Nanobody design against ribosome hibernation protein YhbH

A glutamate flanked by lysines and aromatic rings marked the binding site, which lay on the β-sheet of ribosome hibernation protein YhbH from Cytophagales. All structures and outcomes here were predicted by computer, and none was measured at the bench.

Target sequence: MKMIIETPNIKARKSLLDFVHEKVGKLEHLSDRIIEARVYLKVDKSDVTKNKVCEVKIVIPGDDLFASTQSNSFEDAVQQTVAALKHRIERWKNSNNKKLHETITPPQL

Starting nanobody: QLQLVESGGGLVQAGGSMRLSCAASRNIGYSRMGWHRQAPGKQRELVAKILDVTTTYADSVKGRFTISRDNTKNTVYLQMNSLKVEDTAVYYCAAMPFFSNEKYWGQGTQVTVSS

Co-folded model of the target and the binder:
């Protein structure tokens, strides 16, 4: 999985970048079909509190998965965004598995 | 470059309802879009925003206003119910596209609530 991290309006400490690499990098273990993770860390200046934004795009064959969270800290926003992406990756995997089973076995109640 | 066009403002009686629309000039997916308002002599304040699937509201409008998004039309809506005179303001649409550090604003639409 290729990872790109952008922090255009903030001075990101090494510890934050390491945290992103660790947390977002774990998503690769959910599927070998994940091509790229793109991470964008920014501040929403129109909010005076809880204004740290994490945006992540996961590139998969034929589509992209997105999540974004706004929080009091970038670390918390990263964690919440990764949690949302875990659920979306699992739903995407299950849809693909469901397609294969639909051609062989009728749906069961 | 992203352009935002508000519509739906006007005059309404207290207790009434109004729906604002904001059309974006291109698809920005589930990027942050929202509404701010500015009454005369006051600072602009956040009213409602949608980021991904999460909505956030100012305390003064919770339970009365609903933000929603139709990505097939590149449009965000603000449904305003149980309107009060205090809701009188210019309402501005705002957007912050994914993977951008720029925030874009519409020209604003006047909402006037009469008693």
């Amino acid at each position: 999985m290729k990872m790109i991290i952008e922090t255009p309006n903030i001075k990101a400490r090494k510890s934050l970048l390491d945290f992103v690499h660790e947390k977002v990098g774990k998503l690769e273990h959910l599927s070998d079909r994940i091509i790229e993770a793109r991470v964008y860390l920014k501040v929403d200046k129109s909010d005076v509190t809880k204004n740290k934004v994490c945006e992540v795009k996961i590139v998969i064959p034929g589509d992209d998965l997105f999540a974004s969270t706004q929080s009091n800290s970038f670390e918390d926003a990263v964690q919440q965004t990764v949690a949302a992406l875990k659920h979306r990756i699992e739903r995407w995997k299950n849809s693909n598995n469901k397609k294969l089973h639909e051609t062989i076995t009728p749906p069961q109640l | 470059q992203l352009q935002l066009v508000e519509s739906g403002g006007g005059l309404v009686q207290a207790g009434g309802s109004m729906r604002l629309s904001c059309a974006a000039s291109r698809n920005i997916g589930y990027s942050r879009m929202g509404w701010h308002r500015q009454a005369p002599g006051k600072q602009r304040e956040l009213v409602a925003k949608i980021l991904d699937v999460t909505t956030t509201y100012a305390d003064s409008v919770k339970g009365r206003f609903t933000i929603s998004r139709d990505n097939t039309k590149n449009t965000v809506y603000l449904q305003m119910n149980s309107l009060k005179v205090e809701d009188t303001a210019v309402y501005y649409c705002a957007a912050m596209p994914f993977f951008s550090n720029e925030k874009y604003w519409g020209q604003g639409t006047q909402v006037t609530v009469s008693s």

Residues were numbered sequentially along each chain, not by an antibody scheme. At the start, binder Phe98 and Phe99 in CDR3 both lay against that glutamate, target Glu55. Binder Arg32, Lys49 and Lys103 formed salt bridges with an acidic target loop carrying Asp44 and Asp47, while binder Leu51 rested on target Ser68 and Thr69. Each step was made from the best design so far, the parent, and compared with it.

Step 1. Tyr30 to Ile, in CDR1, came out ahead in the prediction. Neither side chain held a steady contact with the target, but the nanobody shifted. Binder Ser31 gained hydrogen bonds to target Glu55 and Ser68, while binder Asp52 lost one to the Ser68 backbone and binder Met96 left target Lys42. The benefit was probably indirect, through the seating of the loop. Ile30 was carried forward.

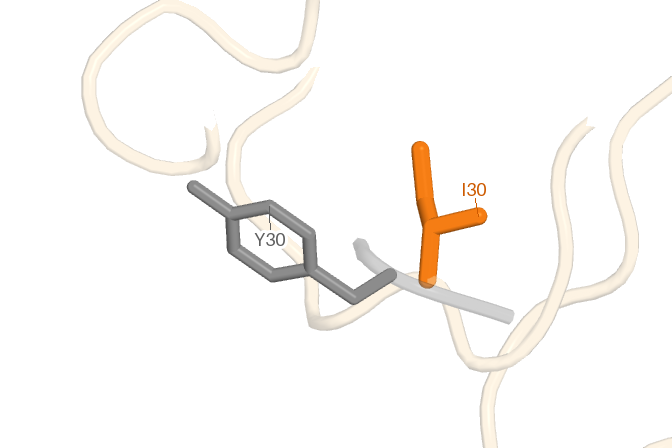
Tyr30 to Ile, with the old side chain gray and the new one orange; target residues, blue in close-ups, were too distant to draw here. In every panel, a dashed line is a polar contact in that particular model; the description keeps to bonds found in a majority of the models.

Step 2. Asn101 to Met and Lys103 to Thr, both in CDR3, were together predicted to be helpful. Asn101 had only grazed target Asn9 and Lys42, whereas the longer methionine lay against target Pro8 and Asn9. The backbone of binder Phe99 also gained a hydrogen bond to target Tyr40. Lys103 no longer had a steady partner in this parent, and threonine found none. Methionine packing was a plausible cause, though not isolated. Both substitutions were kept.

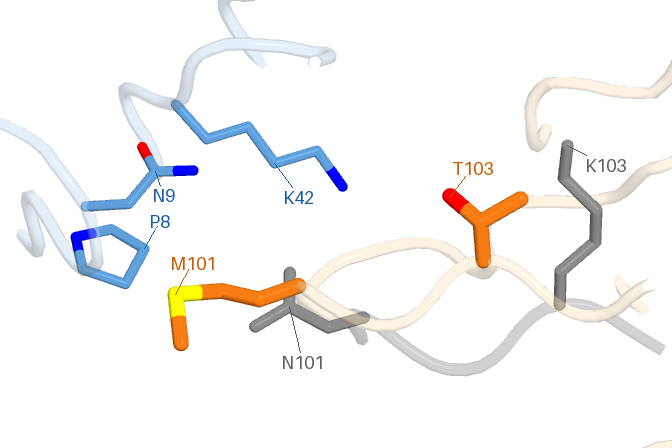
Asn101 to Met and Lys103 to Thr, with target Pro8, Asn9 and Lys42.

Step 3. Leu51 to Arg, in CDR2, scored about level with the parent and was not adopted. Leucine had covered target Ser68, Thr69 and Gln70. Arginine formed salt bridges with target Asp44 and Glu55, touched Val53 and Thr69, and hydrogen-bonded to Gln70. The cost of stripping water from the charges may have offset the new pairings.

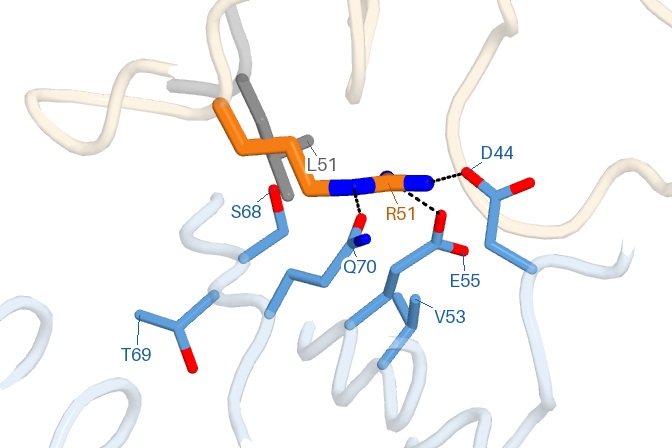
Leu51 to Arg among target Asp44, Val53, Glu55 and Ser68 through Gln70.

Step 4. Ser100 to Thr, in CDR3, was predicted to be harmless but brought no gain, so serine stayed. Both residues hydrogen-bonded to target Lys42 through their backbone, an interaction that the extra methyl group left intact.

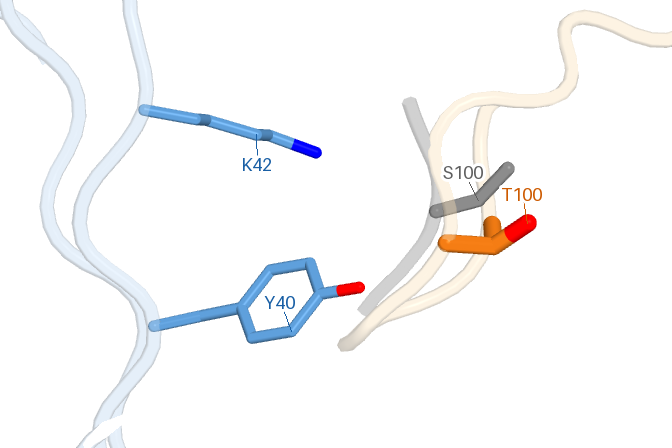
Ser100 to Thr beside target Tyr40 and Lys42.

Step 5. Asn27 to Phe and Gly29 to Trp in CDR1, with Phe99 to Met in CDR3, scored far below the parent. Position 27 stayed off the interface, and Trp29 reached target Phe66. Phe99 had spread across target Arg38, Tyr40, Glu55 and Lys57. Methionine kept the first two and added Val56, but lost the packing on Glu55 and Lys57 and the backbone hydrogen bond to Tyr40. The missing ring was a likely cause, although the bulk at 29 could have contributed.

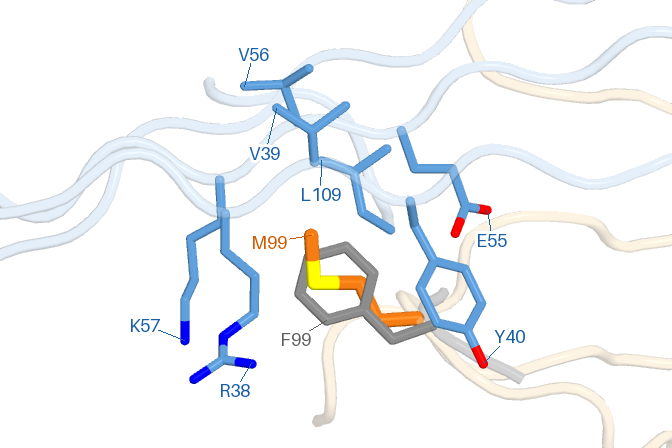
Phe99 to Met, with target residues including Arg38, Tyr40, Glu55 and Lys57.

Step 6. Gly29 to Ala, Arg32 to Trp and Met101 to Ser were predicted to destabilize the complex greatly. In CDR1, Ala29 met target Phe66, but Trp32 merely brushed target Asp44, where arginine had paired with Asp44 and Asp47 and hydrogen-bonded to Ser46. The small Ser101 gave up the packing on target Pro8 and Asn9. Binder Lys49 also lost its salt bridge to target Asp47, and binder Phe99 its bond to target Tyr40. No single substitution could be blamed.

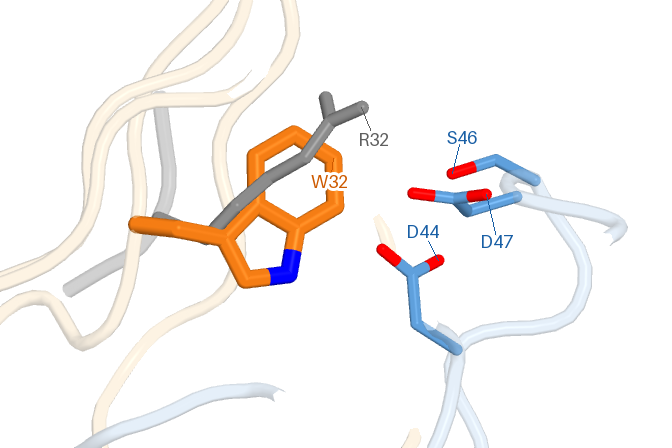
Arg32 to Trp near target Asp44, Ser46 and Asp47.

Step 7. Arg32 to Leu, Met96 to Gly and Met101 to Asp came out far behind in the prediction. Leucine could not replace the salt bridges to the acidic loop, and glycine removed the CDR3 side chain that had rested on target Lys42 and Asp44. Asp101 traded packing on target Pro8 and Asn9 for hydrogen bonds to Asn9 and Tyr40, while binder Phe99 lost its own bond to Tyr40. The new polar contacts apparently did not make up for these losses.

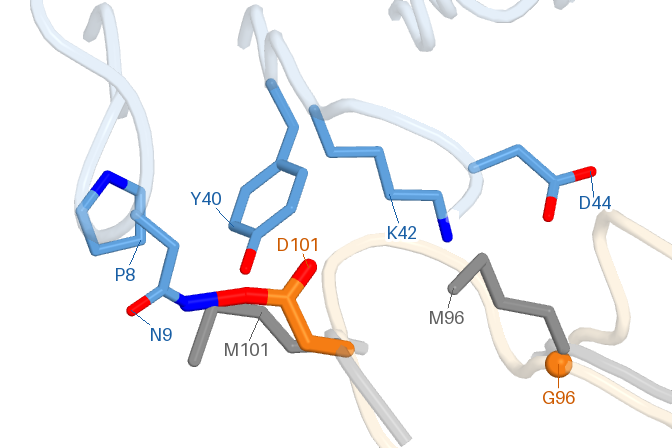
Met101 to Asp and Met96 to Gly, with target Pro8, Asn9, Tyr40, Lys42 and Asp44.

Step 8. Phe98 to Thr, made alone, was predicted to be very harmful. The ring had spanned target Glu55, Val56, Phe66, Ala67 and Ser68, and threonine reached only Phe66. Contacts gained by binder Lys49, Leu51 and Phe99 did not compensate. This suggested that position 98 needed a broad, flat side chain lying across neighbouring strands.

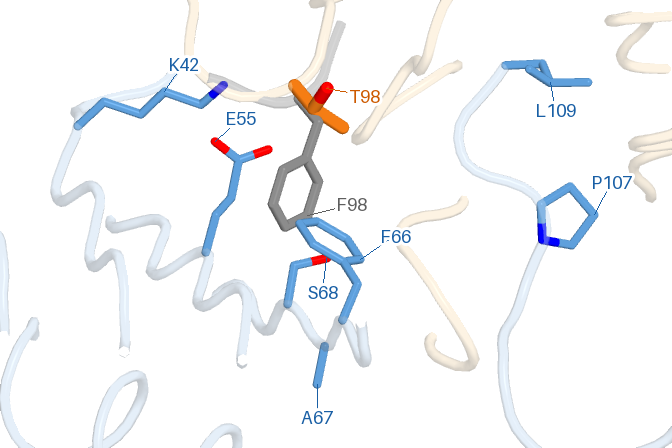
Phe98 to Thr, with target residues including Glu55, Phe66, Ala67 and Ser68.

Step 9. Leu51 to Arg, Met96 to Gln and Met101 to Asn scored below the parent. Arg51 paired with target Glu55 but sat near the positive charge of Lys42. Gln96 hydrogen-bonded to that lysine in place of packing on it and Asp44. Asn101 let go of target Pro8 and Asn9, and binder Phe99 again lost its bond to target Tyr40. Since Arg51 alone had been neutral, replacing one or both methionines with polar amides was the likelier cause.

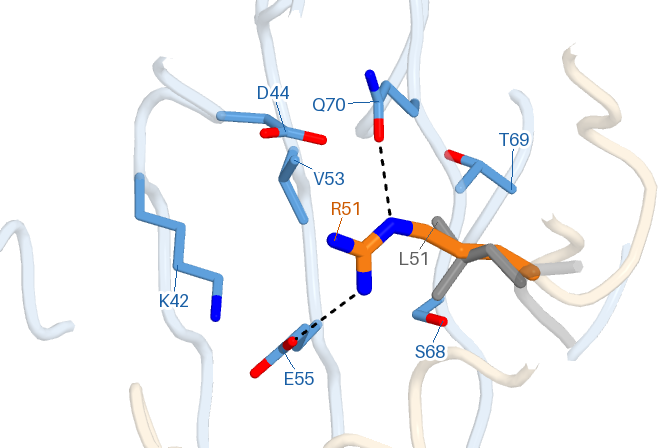
Leu51 to Arg, with target residues including Lys42, Asp44, Glu55 and Gln70.

Step 10. Gly29 to Trp with Phe99 to Asp fell far behind the parent in the prediction. Trp29 again touched target Phe66, but Asp99 kept only a glancing contact with target Tyr40 and lost both backbone hydrogen bonds. The nanobody moved, and binder Phe98 slid off target Ala67 toward Tyr40 and Lys57. A short carboxylate probably could not cover the ring's patch and may have been repelled by target Glu55, though Trp29 again confounded the comparison.

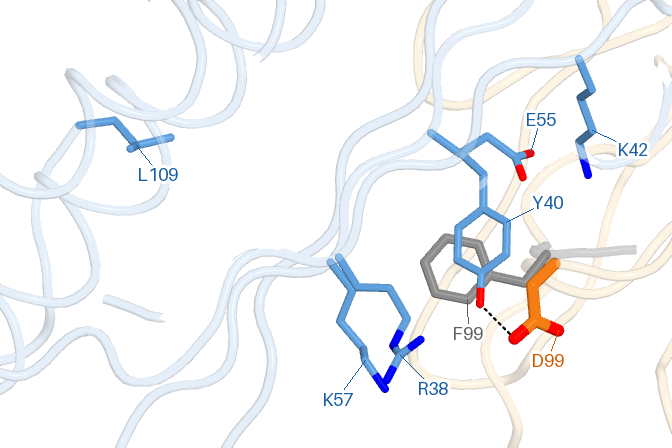
Phe99 to Asp, with target residues including Arg38, Tyr40, Glu55 and Lys57.

Step 11. Phe98 to Asn and Ser100 to Asp were predicted to be severely destabilizing. In the parent, Phe98 had lain across the sheet and the Ser100 backbone had bonded to target Lys42. The variant could not be placed reliably on the target, so its contacts offered no explanation. The result agreed with step 8, but a contribution from Asp100 remained possible.

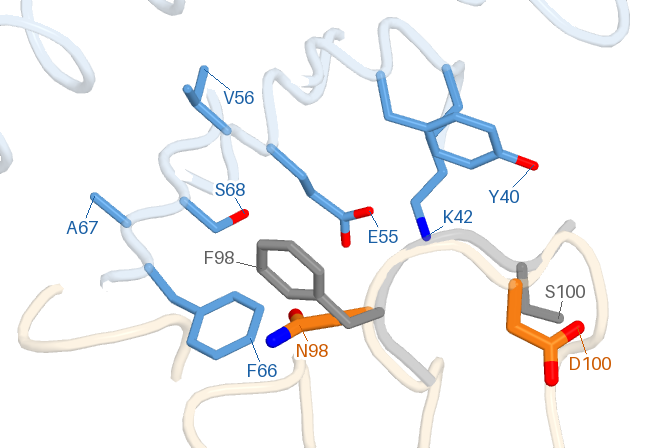
Phe98 to Asn and Ser100 to Asp, with target residues including Lys42, Glu55 and Phe66.

Step 12. Arg32 to Gly, Leu51 to Arg and Thr56 to Asn scored above the parent. Gly32 gave up its predecessor's contacts with the acidic loop, but Arg51 paired with target Asp44 and Glu55, despite nearby Lys42. It also covered leucine's old footprint plus Val53 and hydrogen-bonded to Gln70. In CDR2, Asn56 reached target Lys50, where threonine had lacked a partner, and binder Thr54 met target Thr69. Binder framework residues His36 and Leu46 engaged target Ser46 and Asp47. Removing Arg32 may have freed room for Arg51 and let the loop approach the framework, although this was not tested separately. All three substitutions entered the new parent.

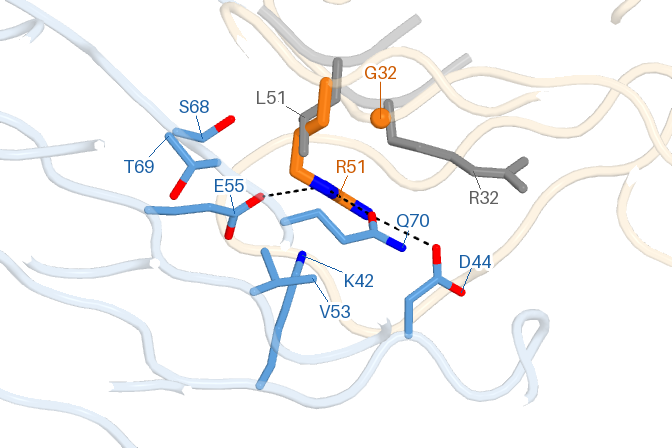
Leu51 to Arg and Arg32 to Gly, with target residues including Lys42, Asp44, Glu55 and Gln70.

Step 13. Asn56 to Thr, Phe98 to Arg and Phe99 to Ile were together predicted to be strongly harmful. Thr56 lost target Lys50, and Arg98 retained only target Phe66. Ile99 touched target Tyr40 and Phe66 but no longer lay against Arg38, Glu55 or Lys57. The nanobody shifted, separating binder His36 from target Ser46 and binder Met96 from target Lys42 and Asp44. Losing both rings was the most plausible explanation.

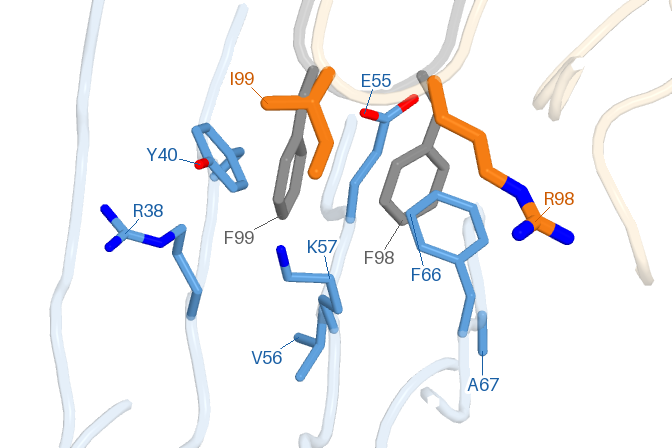
Phe99 to Ile and Phe98 to Arg, with target residues including Tyr40, Glu55 and Phe66.

Step 14. Phe98 to Tyr came out about even in the prediction, and the parent stayed. Tyrosine kept the contacts with target Glu55, Phe66 and Ser68, exchanging Val56 and Pro107 for Ala67, while a few contacts elsewhere came and went. The aromatic ring appeared to be what counted, with the hydroxyl tolerated.

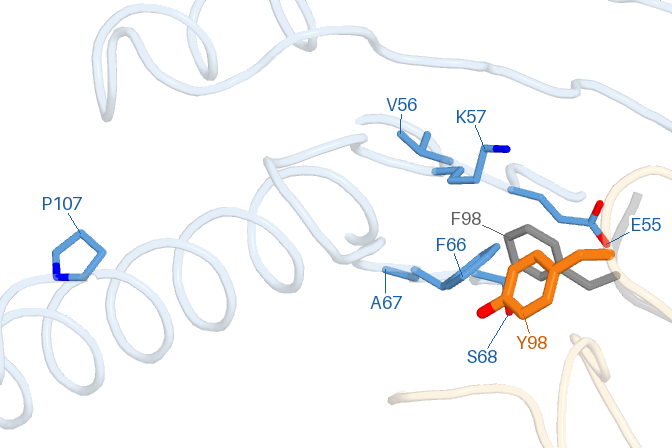
Phe98 to Tyr, with target residues including Glu55, Phe66, Ser68 and Pro107.

Step 15. Ile28 to Val, in CDR1, was predicted to be neutral and was not retained. Both side chains only skimmed target Pro107, so shortening this peripheral residue presumably cost little.

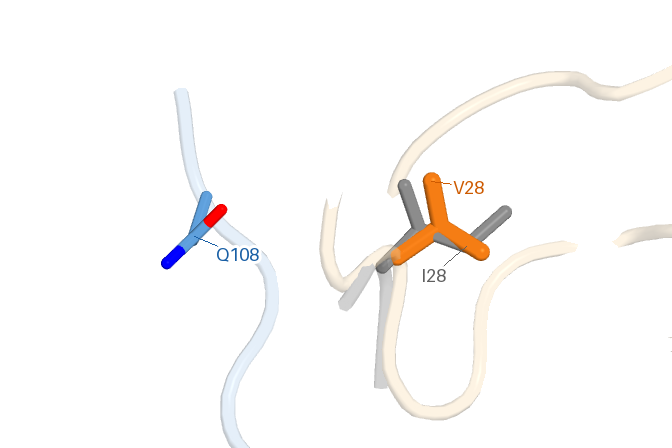
Ile28 to Val near target Gln108.

Step 16. Phe99 to Val scored far below the parent. Valine still touched target Tyr40 and kept the backbone hydrogen bond to Glu55, but lost the bond to Tyr40 and the packing on Arg38, Glu55 and Lys57. This single substitution isolated position 99 and suggested that hydrophobicity was insufficient without the ring's reach and flat face.

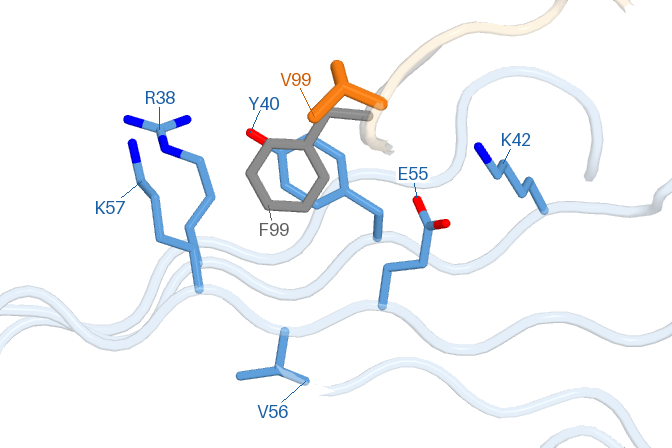
Phe99 to Val, with target residues including Arg38, Tyr40, Glu55 and Lys57.

The best design was that of step 12, which differed from the start by Ile30, Gly32, Arg51, Asn56, Met101 and Thr103. It came out far ahead of the starting nanobody, with a confidently predicted interface.

Final nanobody: QLQLVESGGGLVQAGGSMRLSCAASRNIGISGMGWHRQAPGKQRELVAKIRDVTTNYADSVKGRFTISRDNTKNTVYLQMNSLKVEDTAVYYCAAMPFFSMETYWGQGTQVTVSS

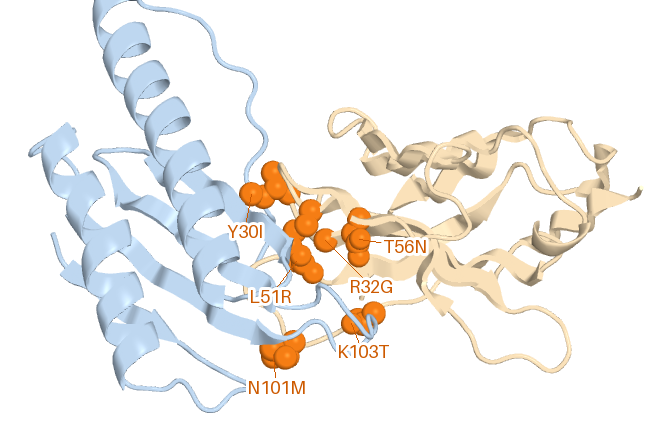
The whole final complex, with the target pale blue, the binder pale orange and side chains that differ from the start as orange spheres.

The predictions favored, above all, two aromatic rings in CDR3 over the target's sheet. Binder position 98 accepted Phe or Tyr against target Glu55, Phe66 and Ser68, and position 99 did best with Phe against target Arg38, Tyr40, Glu55 and Lys57. Around them, the CDR3 backbone hydrogen-bonded to target Tyr40, Lys42 and Glu55. Methionines at binder positions 96 and 101 appeared to supply useful flanking packing, although that evidence came only from combined substitutions.

Outside CDR3, the predictions favored Ile over Tyr at binder position 30, which finally rested on target Phe66 and Ala67. The target's acidic residues were met by binder Lys49 and Arg51, and target Arg88 by binder Asp52. Arg51 came out ahead only alongside Gly32 and Asn56, so added salt bridges alone were no guarantee of a gain. The predictions argued against non-aromatic residues at 98 or 99 and, less firmly, against small or polar residues at 96 and 101. Enlarging Gly29 also warranted caution, since it occurred only in combinations that scored far below their parent.